The target was the tRNA ligase phosphodiesterase domain-containing protein from Francisella, possibly just one domain of it, and the binder was a 63-residue minibinder.

Target sequence: MKKHLIKVFFSVSIFSYCFTAEKIPLYISADLTPQSRVALEKEVGKLCFSNKGLKKNEYLDHTTITYAPSKAIFDKYQKIAPAGDKMTIKPYKLCWSENFGVEAALVNLYNSKDKKIPSTNKYQHVTIATNGKPPVAGNYLFEKAEKGYNDQDKITDLKCKKLSNLSLDAISTYHYS

Starting binder: MKMLLVENYVGGKKIWFFLQIFDDRVVAPMWDSKGKFLKVLVADKEDPEYEKKLNEILDLAFN

Predicted structure:
Amino acid sequence: MKKHLIKVFFSVSIFSYCFTAEKIPLYISADLTPQSRVALEKEVGKLCFSNKGLKKNEYLDHTTITYAPSKAIFDKYQKIAPAGDKMTIKPYKLCWSENFGVEAALVNLYNSKDKKIPSTNKYQHVTIATNGKPPVAGNYLFEKAEKGYNDQDKITDLKCKKLSNLSLDAISTYHYS
Amino acid sequence: MKMLLVENYVGGKKIWFFLQIFDDRVVAPMWDSKGKFLKVLVADKEDPEYEKKLNEILDLAFN
Repeated sequence: MKKHLIKVFFSVSIFSYCFTAEKIPLYISADLTPQSRVALEKEVGKLCFSNKGLKKNEYLDHTTITYAPSKAIFDKYQKIAPAGDKMTIKPYKLCWSENFGVEAALVNLYNSKDKKIPSTNKYQHVTIATNGKPPVAGNYLFEKAEKGYNDQDKITDLKCKKLSNLSLDAISTYHYS
Repeated sequence: MKMLLVENYVGGKKIWFFLQIFDDRVVAPMWDSKGKFLKVLVADKEDPEYEKKLNEILDLAFN
């Protein structure tokens, strides 16, 4: 009786802690490995933006999947891109605008099962550098590139080039801070 | 989803807001003037305090 009671009590306690609702992260991203950061930097070079002097934040570190997902969205990502999942980032278009102050690469993102991972950002991207803009401003760079206009700012010096044959290793990462 | 990038001053410091407007919530990640991520504000329509939280986001971003 005492052994069975203690065993059941410990099981219930462990089970209760395991059922604690998992905290919603501030954002979920695919974070480049150090080797892939170097590979991306070599591919894009520092010409597109860094030669224009003062900056400017250099990023080259991740692509955001979603910010503060709802419970339902977070549950979906825990299945298709659990924390620590090996991911692949495939950049396909590099764009930059000096007057807007953004350089970024448009990407496709795949999980370890080679399934394409959607983003709640309109344009899934890796930020290379910014000058006076937050990294999320890449959404507007690519809106201009894809539609010919955007409703936030006038981008008059947009330049883009194709990227191909580059596959970057990344890790699914949940950010709580 | 609609998106709006807004710059405003909060306590004398320039803050960027990226308002993501979904059918069921507003999500507003924030960065400082140097592009450092700060935090995310959320107003969820299921939250009993939705109107209060939405007004807080709008006040910070636009006032």

The site on the target included a helical stretch bearing P135, V136, A137, N139, Y140 and E143, the strand residues L26, Y27 and Y67, and loops around Y59, A68 to S70 and T120 to K122. The binder met it mainly with four strands. All structures and binding outcomes here were computed, and none was measured in the lab. Mutations always refer to the binder.

## Q20I+R25H

In terms of predicted binding, Q20I+R25H was a long step backward from the starting design. Binder Q20, on strand 2, had hydrogen-bonded to target N121. R25, on strand 3, had bonded to the backbone of target A68 and lain against P69 and S70. Isoleucine has no side-chain hydrogen bonds and histidine lacks arginine's reach, so either could have mattered. The variant could not be placed reliably.

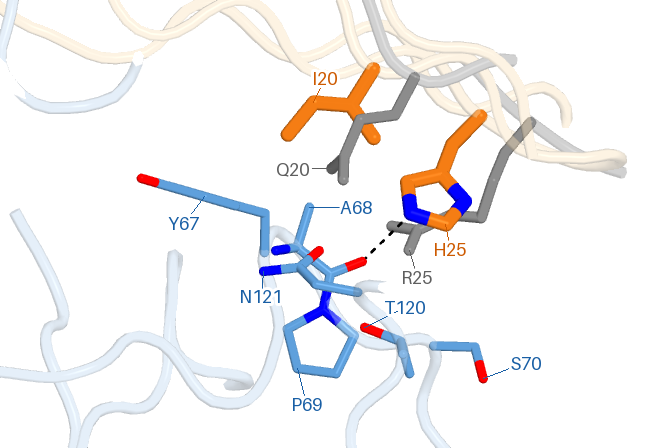
Q20I and R25H near target A68, P69, S70 and N121, with old side chains gray, new ones orange and target residues blue. The close-ups each come from a single predicted structure, whose polar contacts are dashed; the text follows the consensus of the predictions, so the two can differ.

## L5K+F37W

L5K+F37W was classed as strongly affinity-reducing in the prediction. Binder L5, on strand 1, had nestled against target P134, A137 and Y140, while the loop residue F37 rested on target L26 and Y27. No convincing complex emerged. A charge in the first nonpolar patch or a larger ring in the second may have been responsible.

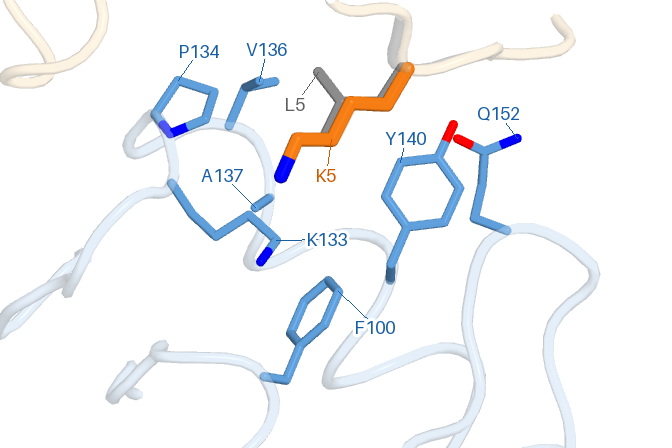
L5K near target P134, A137 and Y140, with the variant overlaid on the earlier design's pose.

## F22M+V40P

Against the starting design, F22M+V40P was predicted to bind about equally and was not kept. On strand 2, methionine gave up F22's faint contact with target T120. On strand 4, proline sat against target L26 and A68 as valine had, plausibly because both are compact and nonpolar. Elsewhere, binder F37 gained contact with target Y67, and binder M3 lost its backbone hydrogen bond to target Y140.

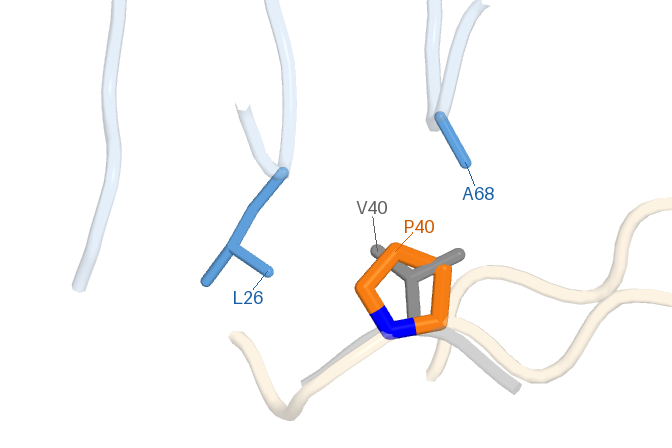
V40P beside target L26 and A68.

## K34M+V40T

For predicted binding, K34M+V40T fell far behind the starting design. Binder K34, in a loop, had only grazed target N57 and Y59. Threonine is about valine's size but would bring a hydroxyl to the nonpolar contact with target L26 and A68. That may explain why no dependable pose was found, though K34M could have contributed.

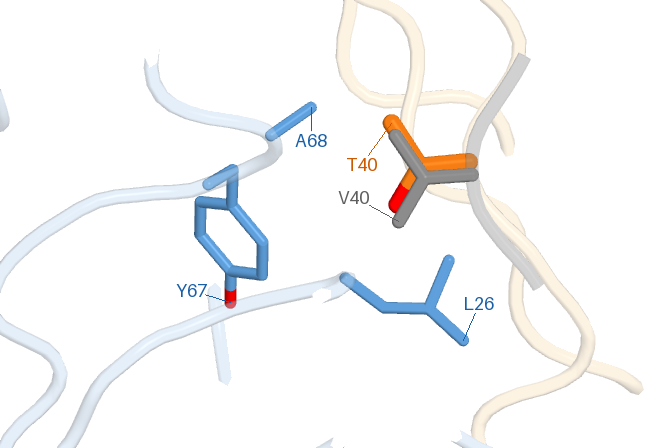
V40T with target L26, Y67 and A68.

## V42A

V42A came out as affinity-enhancing in the prediction and became the best design so far. This strand 4 position only brushed target A68, both before and after the side chain was shortened. The contacts did not explain the gain.

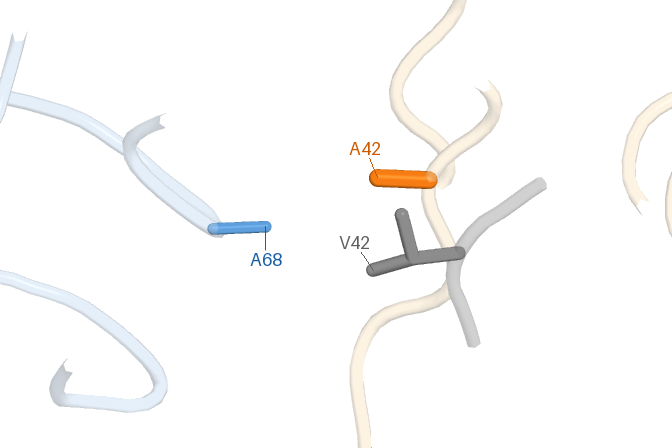
V42A near target A68.

## F18V+V40E

Compared with the best design so far, F18V+V40E was predicted to bind far worse, with no reliable pose. Binder F18, on strand 2, had covered target V136 and N139, a surface valine would struggle to reach. Glutamate put a charge where binder V40 had met target L26 and A68. This variant could not separate the two effects.

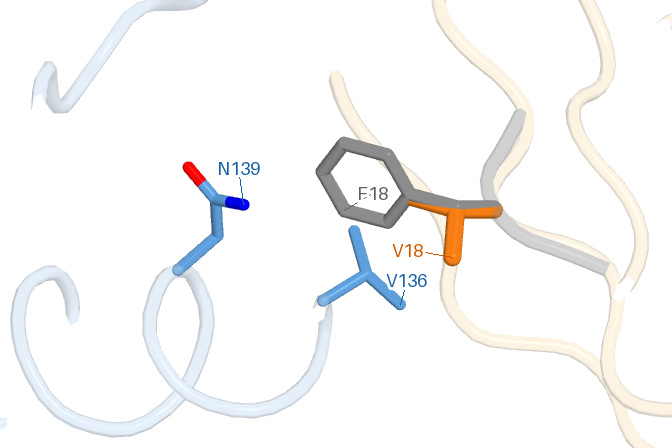
F18V near target V136 and N139, with the variant superimposed on the earlier design's pose.

## L5A+V40M

In modelled binding, L5A+V40M was a large step down from the best design so far. Alanine removed most of the binder side chain that had touched target A137, and methionine lengthened the one facing target L26 and A68. Lost packing, crowding or both could account for the lack of a credible complex.

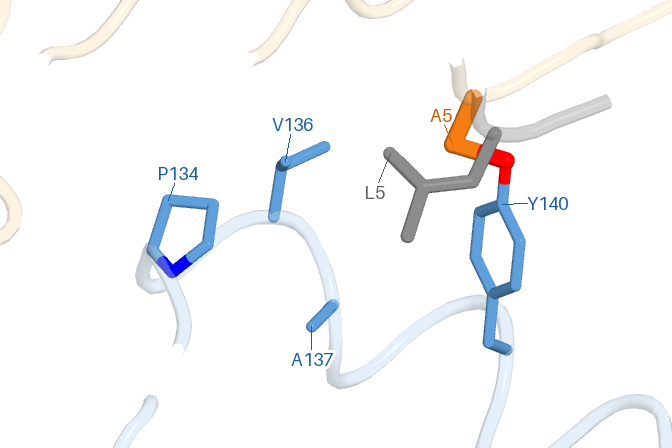
L5A with target P134, V136, A137 and Y140.

## F18Y

F18Y was rated affinity-neutral by the prediction and was not carried forward. Tyrosine preserved the ring's contacts with target V136 and N139, also reached Y67 and Y140, and formed a hydrogen bond to N139. The additions brought no clear benefit, perhaps because the hydroxyl had to give up water to make them.

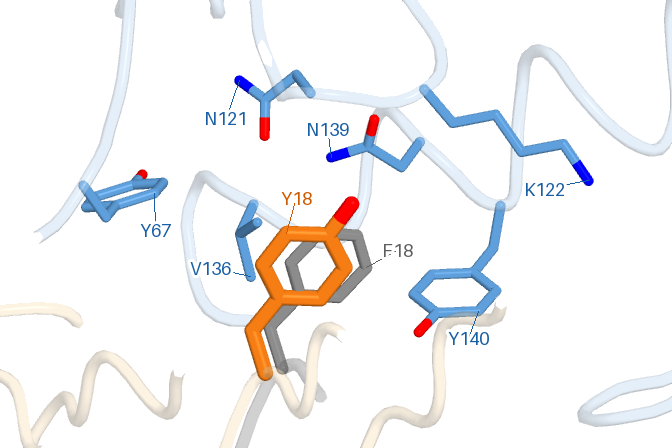
F18Y among target Y67, V136, N139 and Y140.

## V40E

Set against the best design so far, V40E was computed to bind far worse. This mutation alone was enough to leave the binder without a trustworthy pose, probably because a carboxylate is costly to bury against target L26 and A68. The earlier F18V+V40E result therefore said little about F18V.

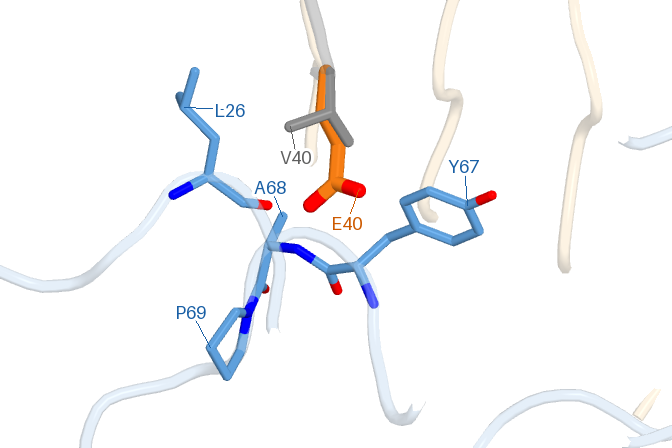
V40E near target L26 and A68, with the variant laid over the earlier design's pose.

## G35Y+V40F

In terms of expected binding, G35Y+V40F was a major setback from the best design so far. The loop residue G35 had made a backbone hydrogen bond to target Y59, and tyrosine may have disfavored a bend that glycine allows. Phenylalanine may also have been too bulky beside target L26 and A68. The resulting placement was too uncertain to show new contacts.

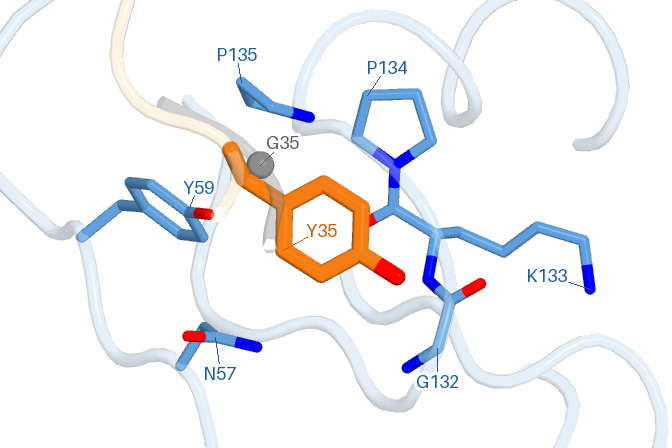
G35Y with target N57, Y59 and G132 to P135.

## V40A+L41E

V40A+L41E was predicted to be affinity-enhancing, and both mutations joined V42A in the best design so far. Alanine only lightly touched target L26, Y67 and A68, where valine had pressed on L26 and A68. Its strand 4 neighbor went from no lasting target contact as leucine to skimming A68 as glutamate. Binder R25 also gained contact with target I73, and binder F37 with target L26. A smaller side chain may have let the binder settle better, but neither mutation was tested alone.

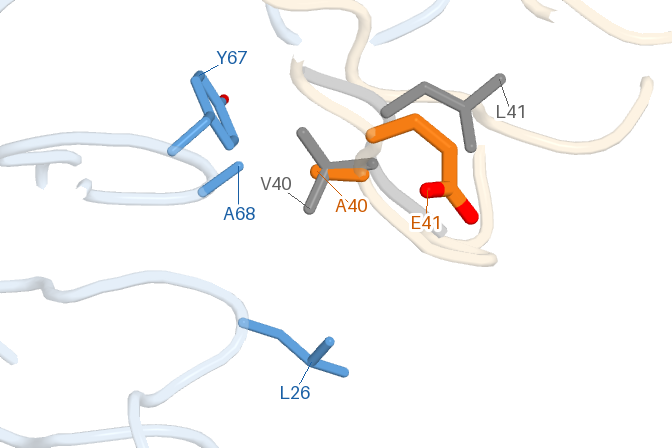
V40A and L41E near target L26, Y67 and A68.

## V26I+K39T

Relative to the best design so far, V26I+K39T was predicted to bind better, and both mutations were kept. Binder position 26, on strand 3, had no consistent target contact with either side chain. On strand 4, T39 came just within reach of target L26, which lysine had not steadily touched. These contacts explained little, although threonine's preference for strands may have helped.

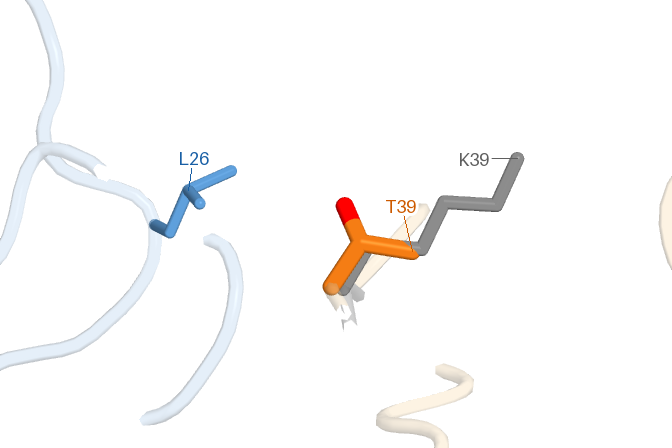
K39T near target L26.

## F18R+F22W

For computed binding, F18R+F22W was a step backward from the best design so far. Arginine retained contact with target V136 and hydrogen-bonded to N121, but lost the ring's packing on N139 and Y140. W22 lay against target T120 as F22 had. Binder M3 also lost its backbone bond to target Y140, and binder L5 its contact with target P134. Losing the ring at 18 seemed the likelier cause, though it was not isolated.

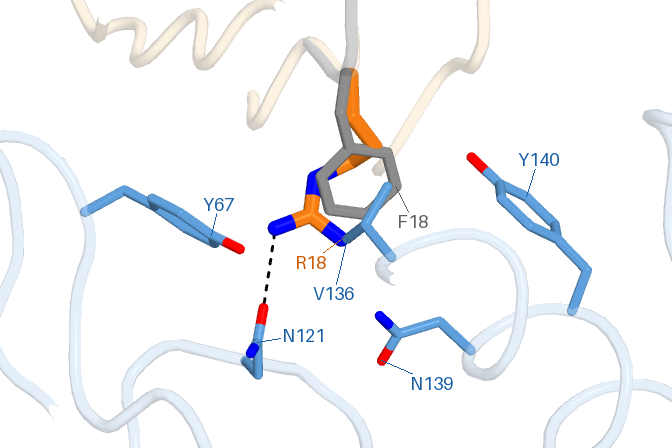
F18R among target N121, V136, N139 and Y140.

## V27F+P29Y

The prediction classed V27F+P29Y as strongly affinity-reducing. Both original strand 3 residues had rested on target Y67. Binder Y29 still did, but F27 made no stable target contact and the pose shifted. Binder R25 lost its bond to target A68 and its contacts with S70 and I73, while binder W16 picked up target K133. The two rings were probably more than the space over Y67 could hold.

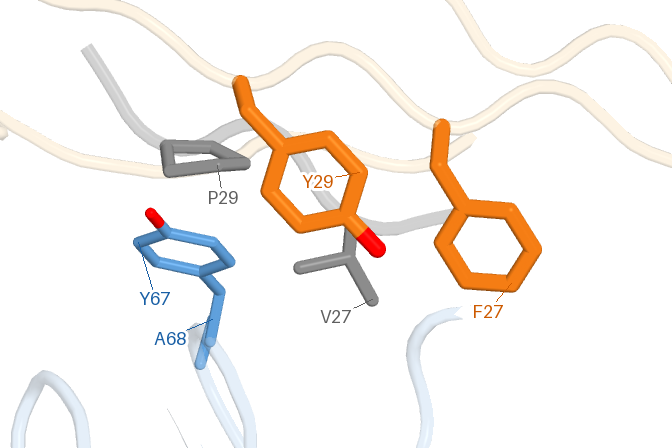
V27F and P29Y near target Y67 and A68.

## A40Y+D44S

Next to the best design so far, A40Y+D44S was expected to bind far worse and had no well-defined pose. Binder A40 had been tucked against target A68, while D44, further along strand 4, made only glancing contact with target S70. Crowding by tyrosine would agree with the earlier phenylalanine and methionine variants, though all three carried a second mutation.

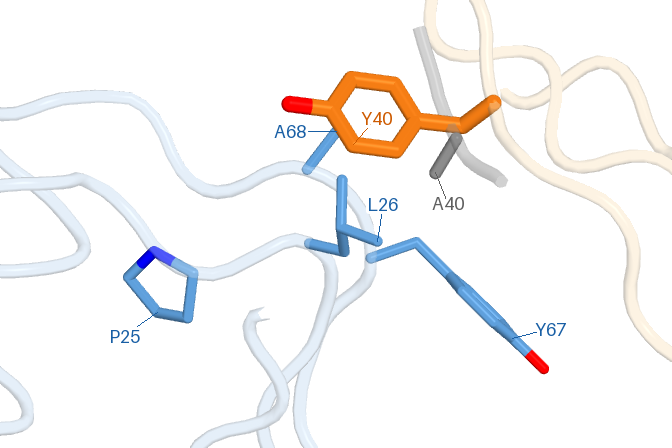
A40Y with target L26, Y67 and A68.

## L4E+R25T

In predicted binding, L4E+R25T lost ground to the best design so far. On strand 1, E4 kept leucine's backbone hydrogen bond to target Y140. The short T25 lost arginine's bond to target A68 and its packing along P69, S70 and I73. Binder M3's bond to target Y140 and binder A40's contact with target A68 also disappeared, while binder W16 gained target K133.

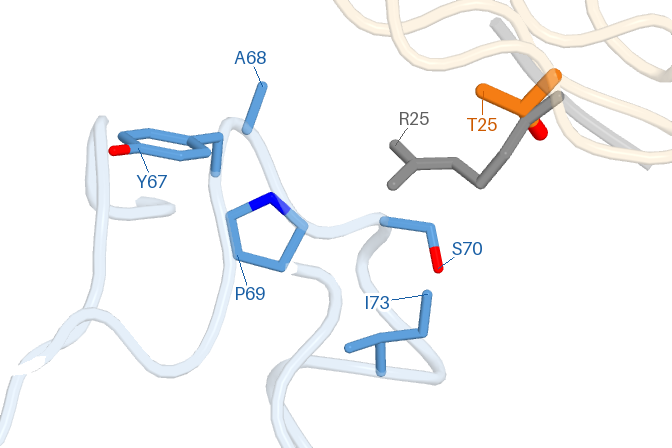
R25T near target A68, P69, S70 and I73.

## R25I

R25I was modelled as affinity-reducing relative to the best design so far. Like threonine, isoleucine held none of arginine's target contacts, and binder A40 again came away from target A68. This single mutation suggested that the position needed arginine's length and hydrogen-bonding tip, consistent with the histidine and threonine variants.

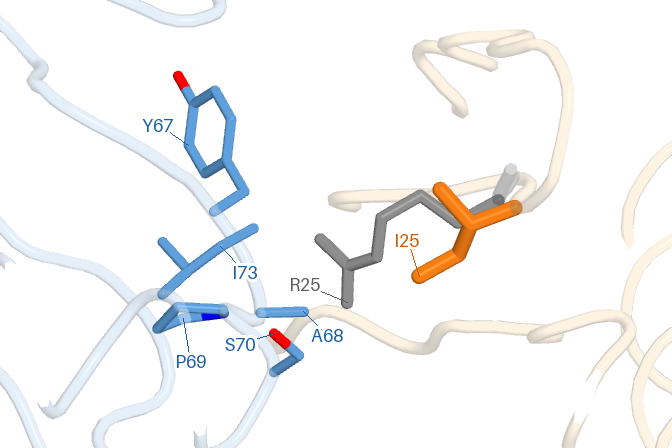
R25I near target A68, P69, S70 and I73.

## What the predictions favored

The best design overall carried V26I+K39T+V40A+L41E+V42A. It had a confidently modelled interface and was predicted to bind far better than the start.

Final binder: MKMLLVENYVGGKKIWFFLQIFDDRIVAPMWDSKGKFLTAEAADKEDPEYEKKLNEILDLAFN

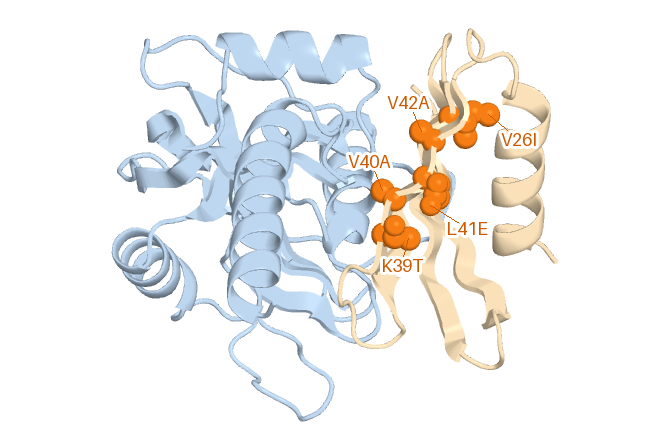
The final complex, with the target pale blue, the binder pale orange and side chains that differ from the start as orange spheres.

The favored design held target Y140 through backbone hydrogen bonds from binder positions 3 to 5, with nonpolar M3 and L5 packed alongside. Binder W31, never mutated, spanned target Y67 and P134 to V136. Binder F37 covered target L26, Y27 and Y67, while binder Q20 and G35 bonded to target T120 and Y59. Their individual importance remained unresolved.

The predictions favored arginine at binder position 25 to reach the target's A68 backbone, and either phenylalanine or tyrosine at 18 over target V136 and N139. They also favored compact residues at 27 and 29 against target Y67, a small nonpolar one at 40, and alanine at 42. Most clearly disfavored were glutamate at 40 and isoleucine in place of R25. Paired mutations also argued against bulky or polar side chains at 40 and rings at both 27 and 29. The predicted gains all came from changes at the interface's edge or away from it, with the main contacts preserved.